# Nanobody variants against ribosomal silencing factor RsfS

Target, ribosomal silencing factor RsfS: MQGKALQEFVIDKIDDLKGQDIVTIDVQGKSSITDFMIICTGTSTRHVTSIAEHVEQESRAAGLMPLGIEGKSAADWVVVDLGDVIVHVMQEESRQLYELEKLWG

Starting nanobody, numbered sequentially along the chain: EVQLVESGGGLVQPGGSLTLSCAASGFSVSGTPMAWYRQAPGKKRELVAGVFPLDMPGYMDSVKGRFTISRDNAKNSVYLQMNSLRAEDTAVYYCAAGYYPGDGPPKSYWGQGTLVTVSS

Predicted starting complex, target first:
Amino acid sequence: MQGKALQEFVIDKIDDLKGQDIVTIDVQGKSSITDFMIICTGTSTRHVTSIAEHVEQESRAAGLMPLGIEGKSAADWVVVDLGDVIVHVMQEESRQLYELEKLWG
Amino acid sequence: EVQLVESGGGLVQPGGSLTLSCAASGFSVSGTPMAWYRQAPGKKRELVAGVFPLDMPGYMDSVKGRFTISRDNAKNSVYLQMNSLRAEDTAVYYCAAGYYPGDGPPKSYWGQGTLVTVSS
């Protein structure tokens, strides 16, 4: 599973747990690390962790092994690395502080 | 407890270089998103650069290619190498982290700032 199908899969899994304000950024030609970044907002540390773990677990169950997951201890920003897509699950304050959409959008 | 201390600011001519340092205490910079902001007189504070999870750096277009952010986990510090400085880079530069060490509300931590003046 790759390309648009992977993006749609990730968005669906974020929606499953009511992740907010989902944004996809095409970083092809801007980043060598990934092709797309998908950013969403969770309302608490528990919500952020739950969304990120759901994406990780469902990706694994679908046969796409995640390369890693980072940030669960603080859970203001958790990242799921799926290779072609990097998923950013953030609390509102962190999302506003780091402005990923301005940096990469 | 949590502290960010910036240093390395000063007066420099256009085209010059400076390295800013941000020493962190009370938490580990390893795995923690960190950012540099700047505020010019009479302007809003603006993002300059960040180093993010997976050690992914990001830069605003106004500084891309001239500034480099880096992390030194052994010194628990973040650096901003500023090259090809211009008068428009004159500002107070702040190091910031959104760190949340537990069950309380999310917090952002800011240093005191370090002044960079680019003038001939």

All structures and outcomes described here are model predictions, and none has been checked by experiment.

## CDR2 and CDR1 near target Val79 and Trp77

The first step was p.Leu54Asn in the binder's CDR2. Leu54 lay against target Glu70, Val79, Asp81 and Ile86, with a backbone hydrogen bond to Glu70. The variant ranked far lower than the start and was set aside. It could not be placed on the target with confidence, but a polar amide was probably a poor substitute for leucine beside valine and isoleucine.

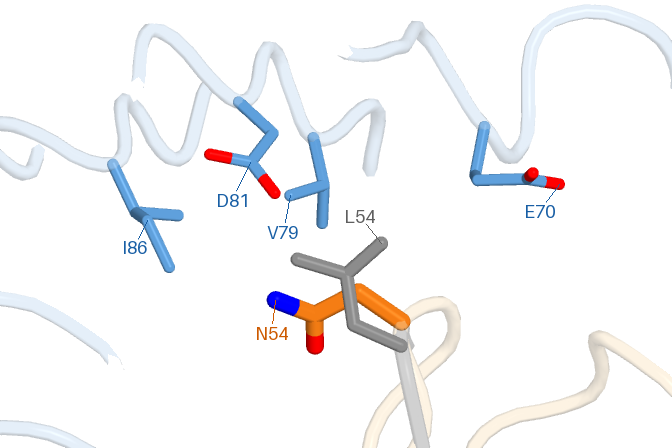
The p.Leu54Asn site, with the old side chain in gray, the new one in orange, and target Glu70, Val79, Asp81 and Ile86 in blue. These views use one predicted model apiece and draw its polar contacts as dashes; the text counts only contacts that most of the models share.

Next door, p.Pro53Met replaced a proline that rested on target Trp77 and Val79. The mutation was predicted to be harmless but no help, so proline stayed. Methionine kept both partners and reached target Glu70, while binder Phe52 and Pro57 picked up contacts with target Trp104. Binder Tyr37 lost its hydrogen bond to target Glu99, and these changes may have cancelled out.

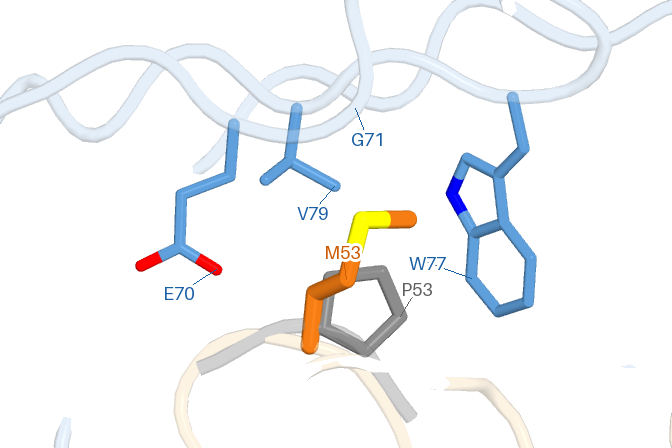
The p.Pro53Met site with target Glu70, Gly71, Trp77 and Val79.

In CDR1, p.Pro33Ser changed a residue that touched target Trp77 and Tyr98 and made a backbone hydrogen bond to the latter. This step ranked far lower and was dropped. No reliable binding arrangement emerged. Proline offers aromatic neighbours a nonpolar ring and stiffens its own loop, and serine may have fallen short in either role.

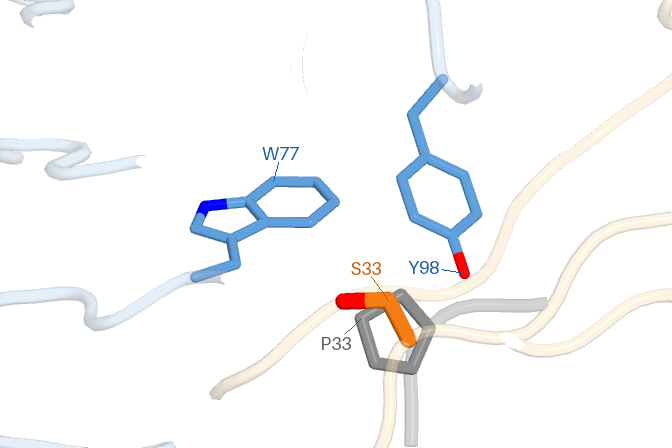
The p.Pro33Ser site beside target Trp77 and Tyr98.

## CDR3 and CDR1 near target Tyr98 and Asp76

The mutation p.Gly98Arg added a long, charged side chain to CDR3, where glycine had offered only a backbone hydrogen bond to target Tyr98. It ranked far higher and became the best design so far. Arginine kept that bond, formed salt bridges with target Asp76 and Glu93, and lay along Glu93, Ser94, Leu97 and Tyr98. Binder Pro106 also shifted from target Glu93 to Thr45 and Asp76. Arginine likely suited the site because its hydrocarbon stem covered the helix while its positive tip met the acidic residues.

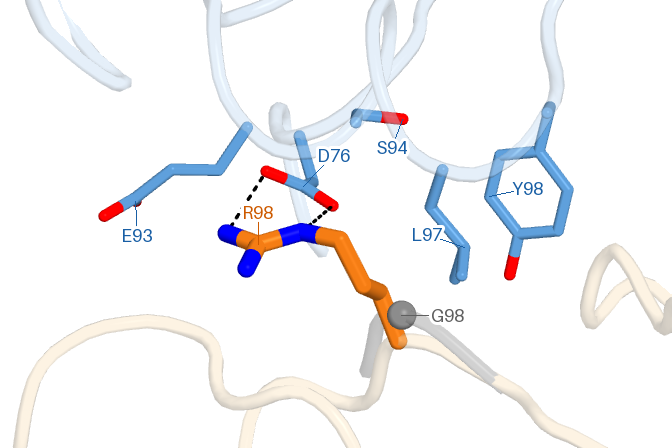
The p.Gly98Arg site among target Asp76, Glu93, Ser94, Leu97 and Tyr98.

With Arg98 carried forward, p.Ala35Trp enlarged a CDR1 residue whose methyl group met target Tyr98. The change was predicted to be very harmful, and alanine remained. The model found no convincing placement for this binder, plausibly because an indole ring could not fit where a methyl group had sat.

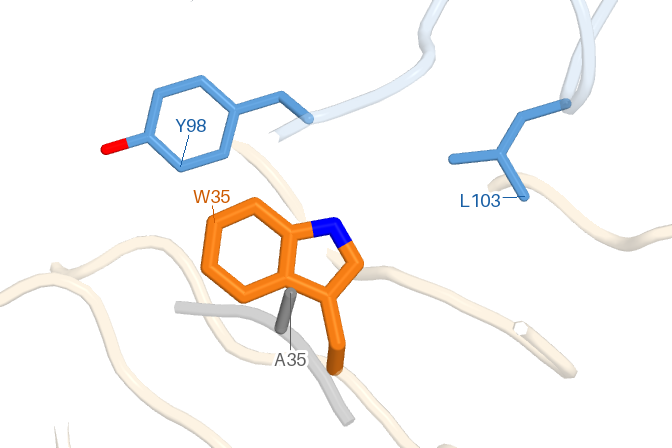
The p.Ala35Trp site with target Tyr98 and Leu103.

Then p.Arg98Phe exchanged the arginine, salt-bridged to target Asp76 and Glu93, for an aromatic ring. Against the best design so far it ranked far lower, so arginine stayed. Phenylalanine touched the same target residues and kept the backbone hydrogen bond, but formed no salt bridges. Binder Pro106 also lost target Thr45 and Asp76, and binder Met56 lost target Trp104. Covering this patch was apparently not enough without the complementary charge.

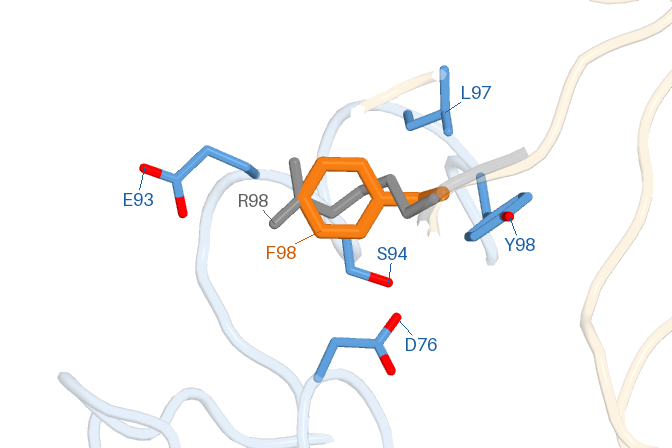
The p.Arg98Phe site among target Asp76, Glu93, Ser94, Leu97 and Tyr98.

Farther along CDR3, p.Pro106Ala removed a ring that leaned on target Thr45 and Asp76. The ranking hardly moved, and the mutation was not adopted. Alanine still reached Asp76 but not Thr45, suggesting that the threonine contact contributed little.

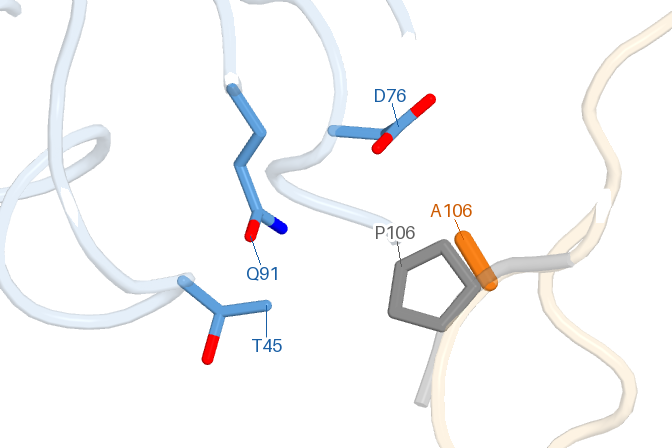
The p.Pro106Ala site with target Thr45, Asp76 and Gln91.

## CDR2 and CDR1 along the target's nonpolar face

The mutation p.Phe52Asp put an acid in place of a CDR2 ring nestled among target Trp77, Tyr98, Leu100 and Leu103. It ranked lower and was discarded. Aspartate retained only Trp77. Nearby, binder Leu54 lost its hydrogen bond to target Glu70 and its contact with Asp81, and binder Met56 left target Met37. A short, charged group probably left this nonpolar patch poorly covered and unsettled the loop.

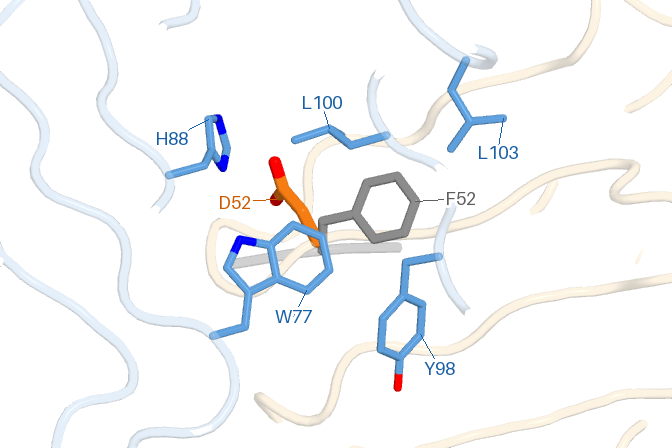
The p.Phe52Asp site with target Trp77, His88, Tyr98, Leu100 and Leu103.

Binder Gly58 only grazed target Leu103 and Trp104, and p.Gly58Asp gave it a charged side chain. This was predicted to be strongly harmful and was not kept. The variant had no dependable docked structure. Glycine may have been needed because space was tight, or because it permits backbone angles that other residues resist.

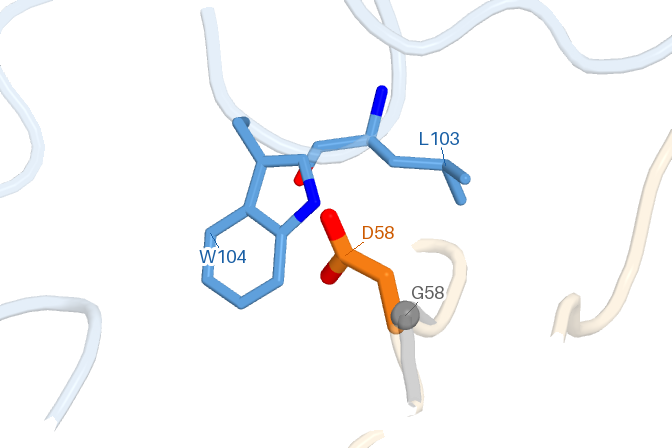
The p.Gly58Asp variant laid onto the earlier design's pose, with target Leu103 and Trp104.

At the same position, p.Gly58Ser replaced the glycine bordering target Leu103 and Trp104 with a small, neutral residue. It too ranked far lower, leaving glycine in place. Serine made no consistent contact with the target, and binder Leu54 lost target Asp81. Charge alone therefore could not explain both results, which pointed instead to limited room or backbone shape.

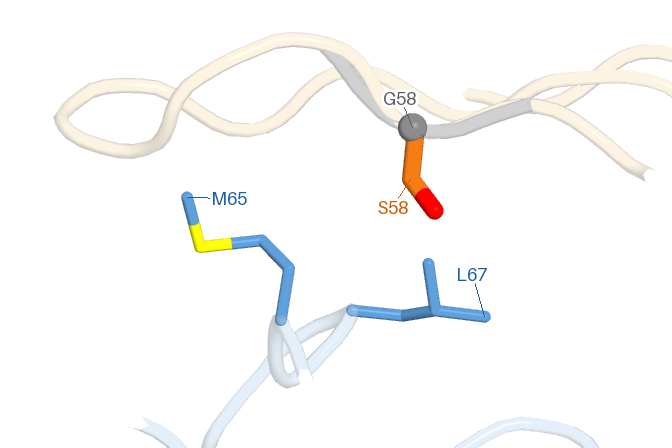
The p.Gly58Ser site, with the old binder laid onto the new pose and target Met65 and Leu67 drawn.

Back in CDR1, p.Pro33Gly took away the ring that met target Trp77 and Tyr98. The result ranked far below the best design so far, and proline was retained. Glycine preserved the backbone hydrogen bond to target Tyr98 but none of the packing, and binder Leu54 lost its hydrogen bond to target Glu70. Together with the serine variant, this suggested that proline's ring mattered, for its surface, its rigidity or both.

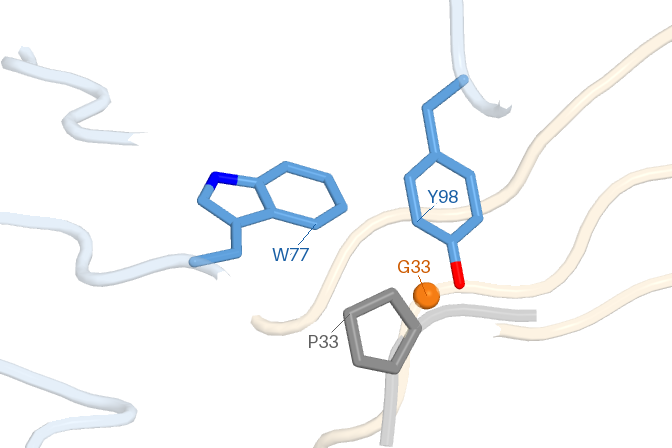
The p.Pro33Gly site beside target Trp77 and Tyr98.

The next step, p.Tyr59Leu, altered a CDR2 residue in only glancing contact with target Leu103. It ranked higher, and Leu59 joined Arg98 in the best design so far. Leucine's contact with Leu103 was just as marginal, so the contacts did not explain the gain.

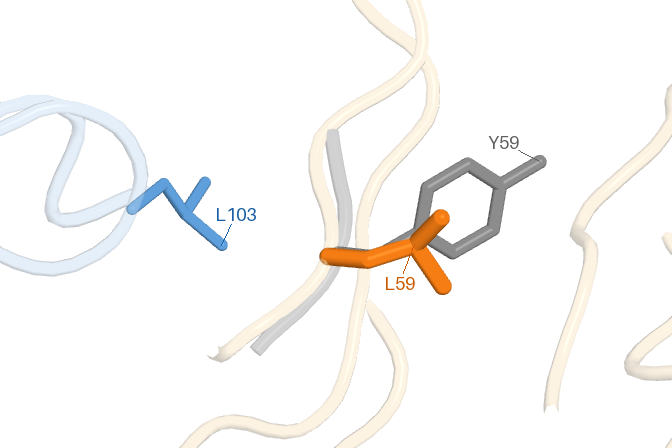
The p.Tyr59Leu site near target Leu103.

## CDR3 and CDR2, from target Asp76 to Trp104

With p.Arg98Tyr, a phenol replaced the arginine that paired with target Asp76 and lay along Glu93, Ser94, Leu97 and Tyr98. The mutation was predicted to be very harmful and was rejected. The binder's new tyrosine kept the backbone hydrogen bond and most neighbours, but lost the salt bridge and target Leu97. Binder Tyr100 also left target Ala74, and binder Pro106 left target Thr45 and Asp76. As with phenylalanine, a neutral ring seemed unable to stand in for a flexible, positive side chain.

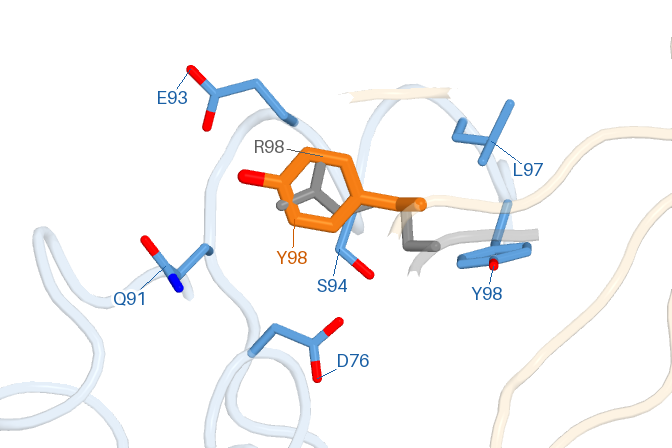
The p.Arg98Tyr site among target Asp76, Gln91, Glu93, Ser94, Leu97 and Tyr98.

In CDR2, p.Pro57Ile swapped out a proline that just brushed target Trp104. Predicted to be helpful, it was carried into the best design so far. Isoleucine itself scarcely reached Trp104, but binder Phe52 now packed against that tryptophan, and binder Met56 traded target Met37 for His88. The benefit may have been indirect, with release of the proline's constraint letting its neighbours settle differently.

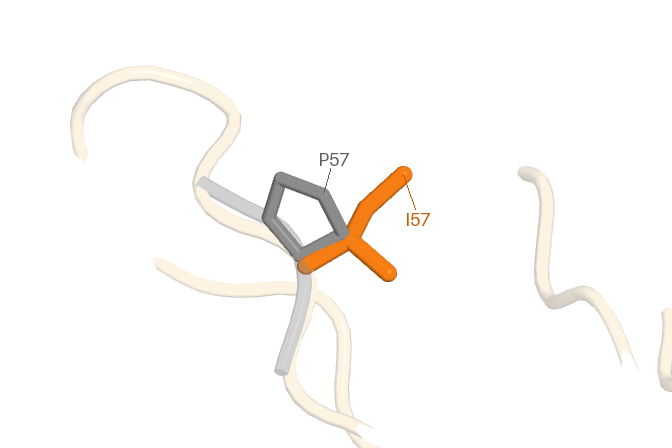
The p.Pro57Ile site, with no target residue close enough to be drawn.

The mutation p.Pro106Ser placed a small polar residue where proline contacted target Thr45 and Asp76. It ranked about level with the best design so far, which kept its proline. Serine only skimmed Asp76, and binder Ala96 lost its contact with target Leu97. Like the alanine variant, this implied that the ring at binder position 106 was dispensable.

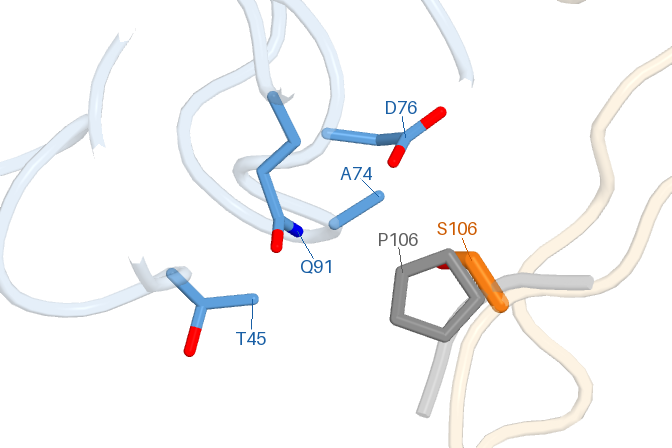
The p.Pro106Ser site with target Thr45, Ala74, Asp76 and Gln91.

Also in CDR3, p.Tyr100Phe removed the hydroxyl from a ring that sat against target Ala74. This was predicted to be harmless, without any gain, and tyrosine stayed. Phenylalanine made the same contact, so the hydroxyl appeared to add little.

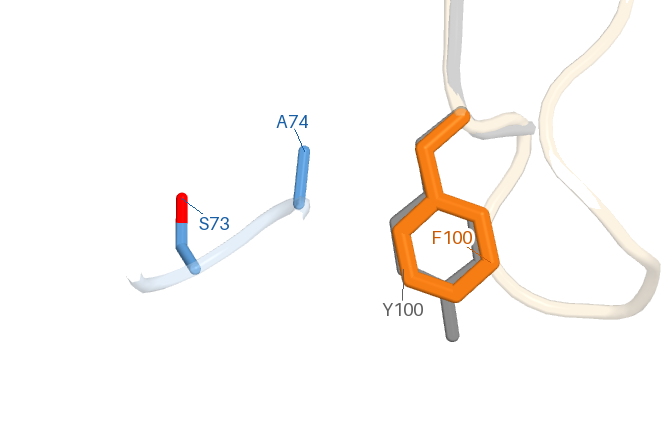
The p.Tyr100Phe site beside target Ser73 and Ala74.

In p.Phe52Gly, glycine replaced the CDR2 phenylalanine, which by then touched target Trp77, Tyr98, Leu100, Leu103 and Trp104. The variant ranked far lower and was not taken forward. Glycine made only faint contact with Trp77, while binder Leu54 lost target Ile86 and binder Met56 lost target Trp104. Both replacements of Phe52 were consistent with a need for a large nonpolar group to fill this patch.

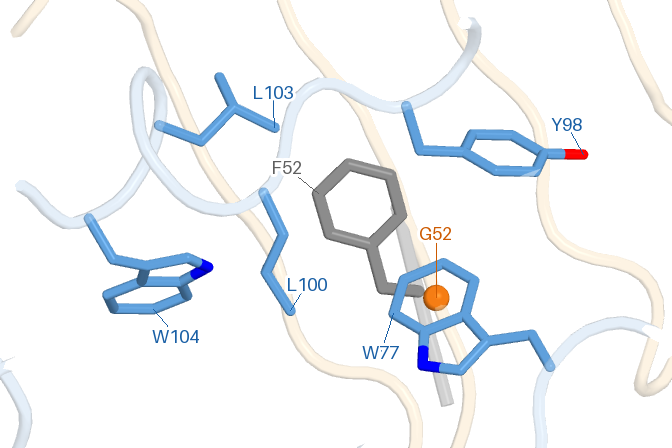
The p.Phe52Gly site among target Trp77, Tyr98, Leu100, Leu103 and Trp104.

## The whole interface

The best design overall carried p.Tyr59Leu + p.Pro57Ile + p.Gly98Arg. It ranked far higher than the start, and its interface was predicted with confidence.

Its sequence: EVQLVESGGGLVQPGGSLTLSCAASGFSVSGTPMAWYRQAPGKKRELVAGVFPLDMIGLMDSVKGRFTISRDNAKNSVYLQMNSLRAEDTAVYYCAARYYPGDGPPKSYWGQGTLVTVSS

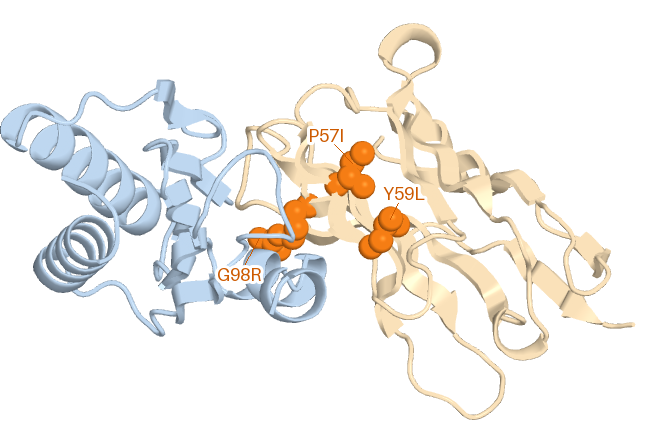
The whole complex, with the target in pale blue, the binder in pale orange, and binder Ile57, Leu59 and Arg98 as orange spheres.

The predictions favored a binder that covered the target's nonpolar face and met the neighbouring acidic patch with a positive charge. That meant a large hydrophobic ring at binder position 52, among target Trp77, Tyr98, Leu100 and Leu103, and a leucine at binder position 54, against target Val79 and Ile86. It also meant proline at binder position 33, beside target Trp77 and Tyr98, and arginine at binder position 98, reaching target Asp76. Framework residues Tyr37, Leu47, Met60 and Trp110 contacted the target too, but were never varied.

At the margin, the predictions preferred isoleucine at binder position 57 and leucine at 59, despite little direct contact, and tolerated the mutations tried at 53, 100 and 106. They argued against small or polar replacements at 33 and 52, asparagine at 54, neutral aromatic rings at 98, a bulky residue at 35, and even a small side chain in place of the binder's Gly58.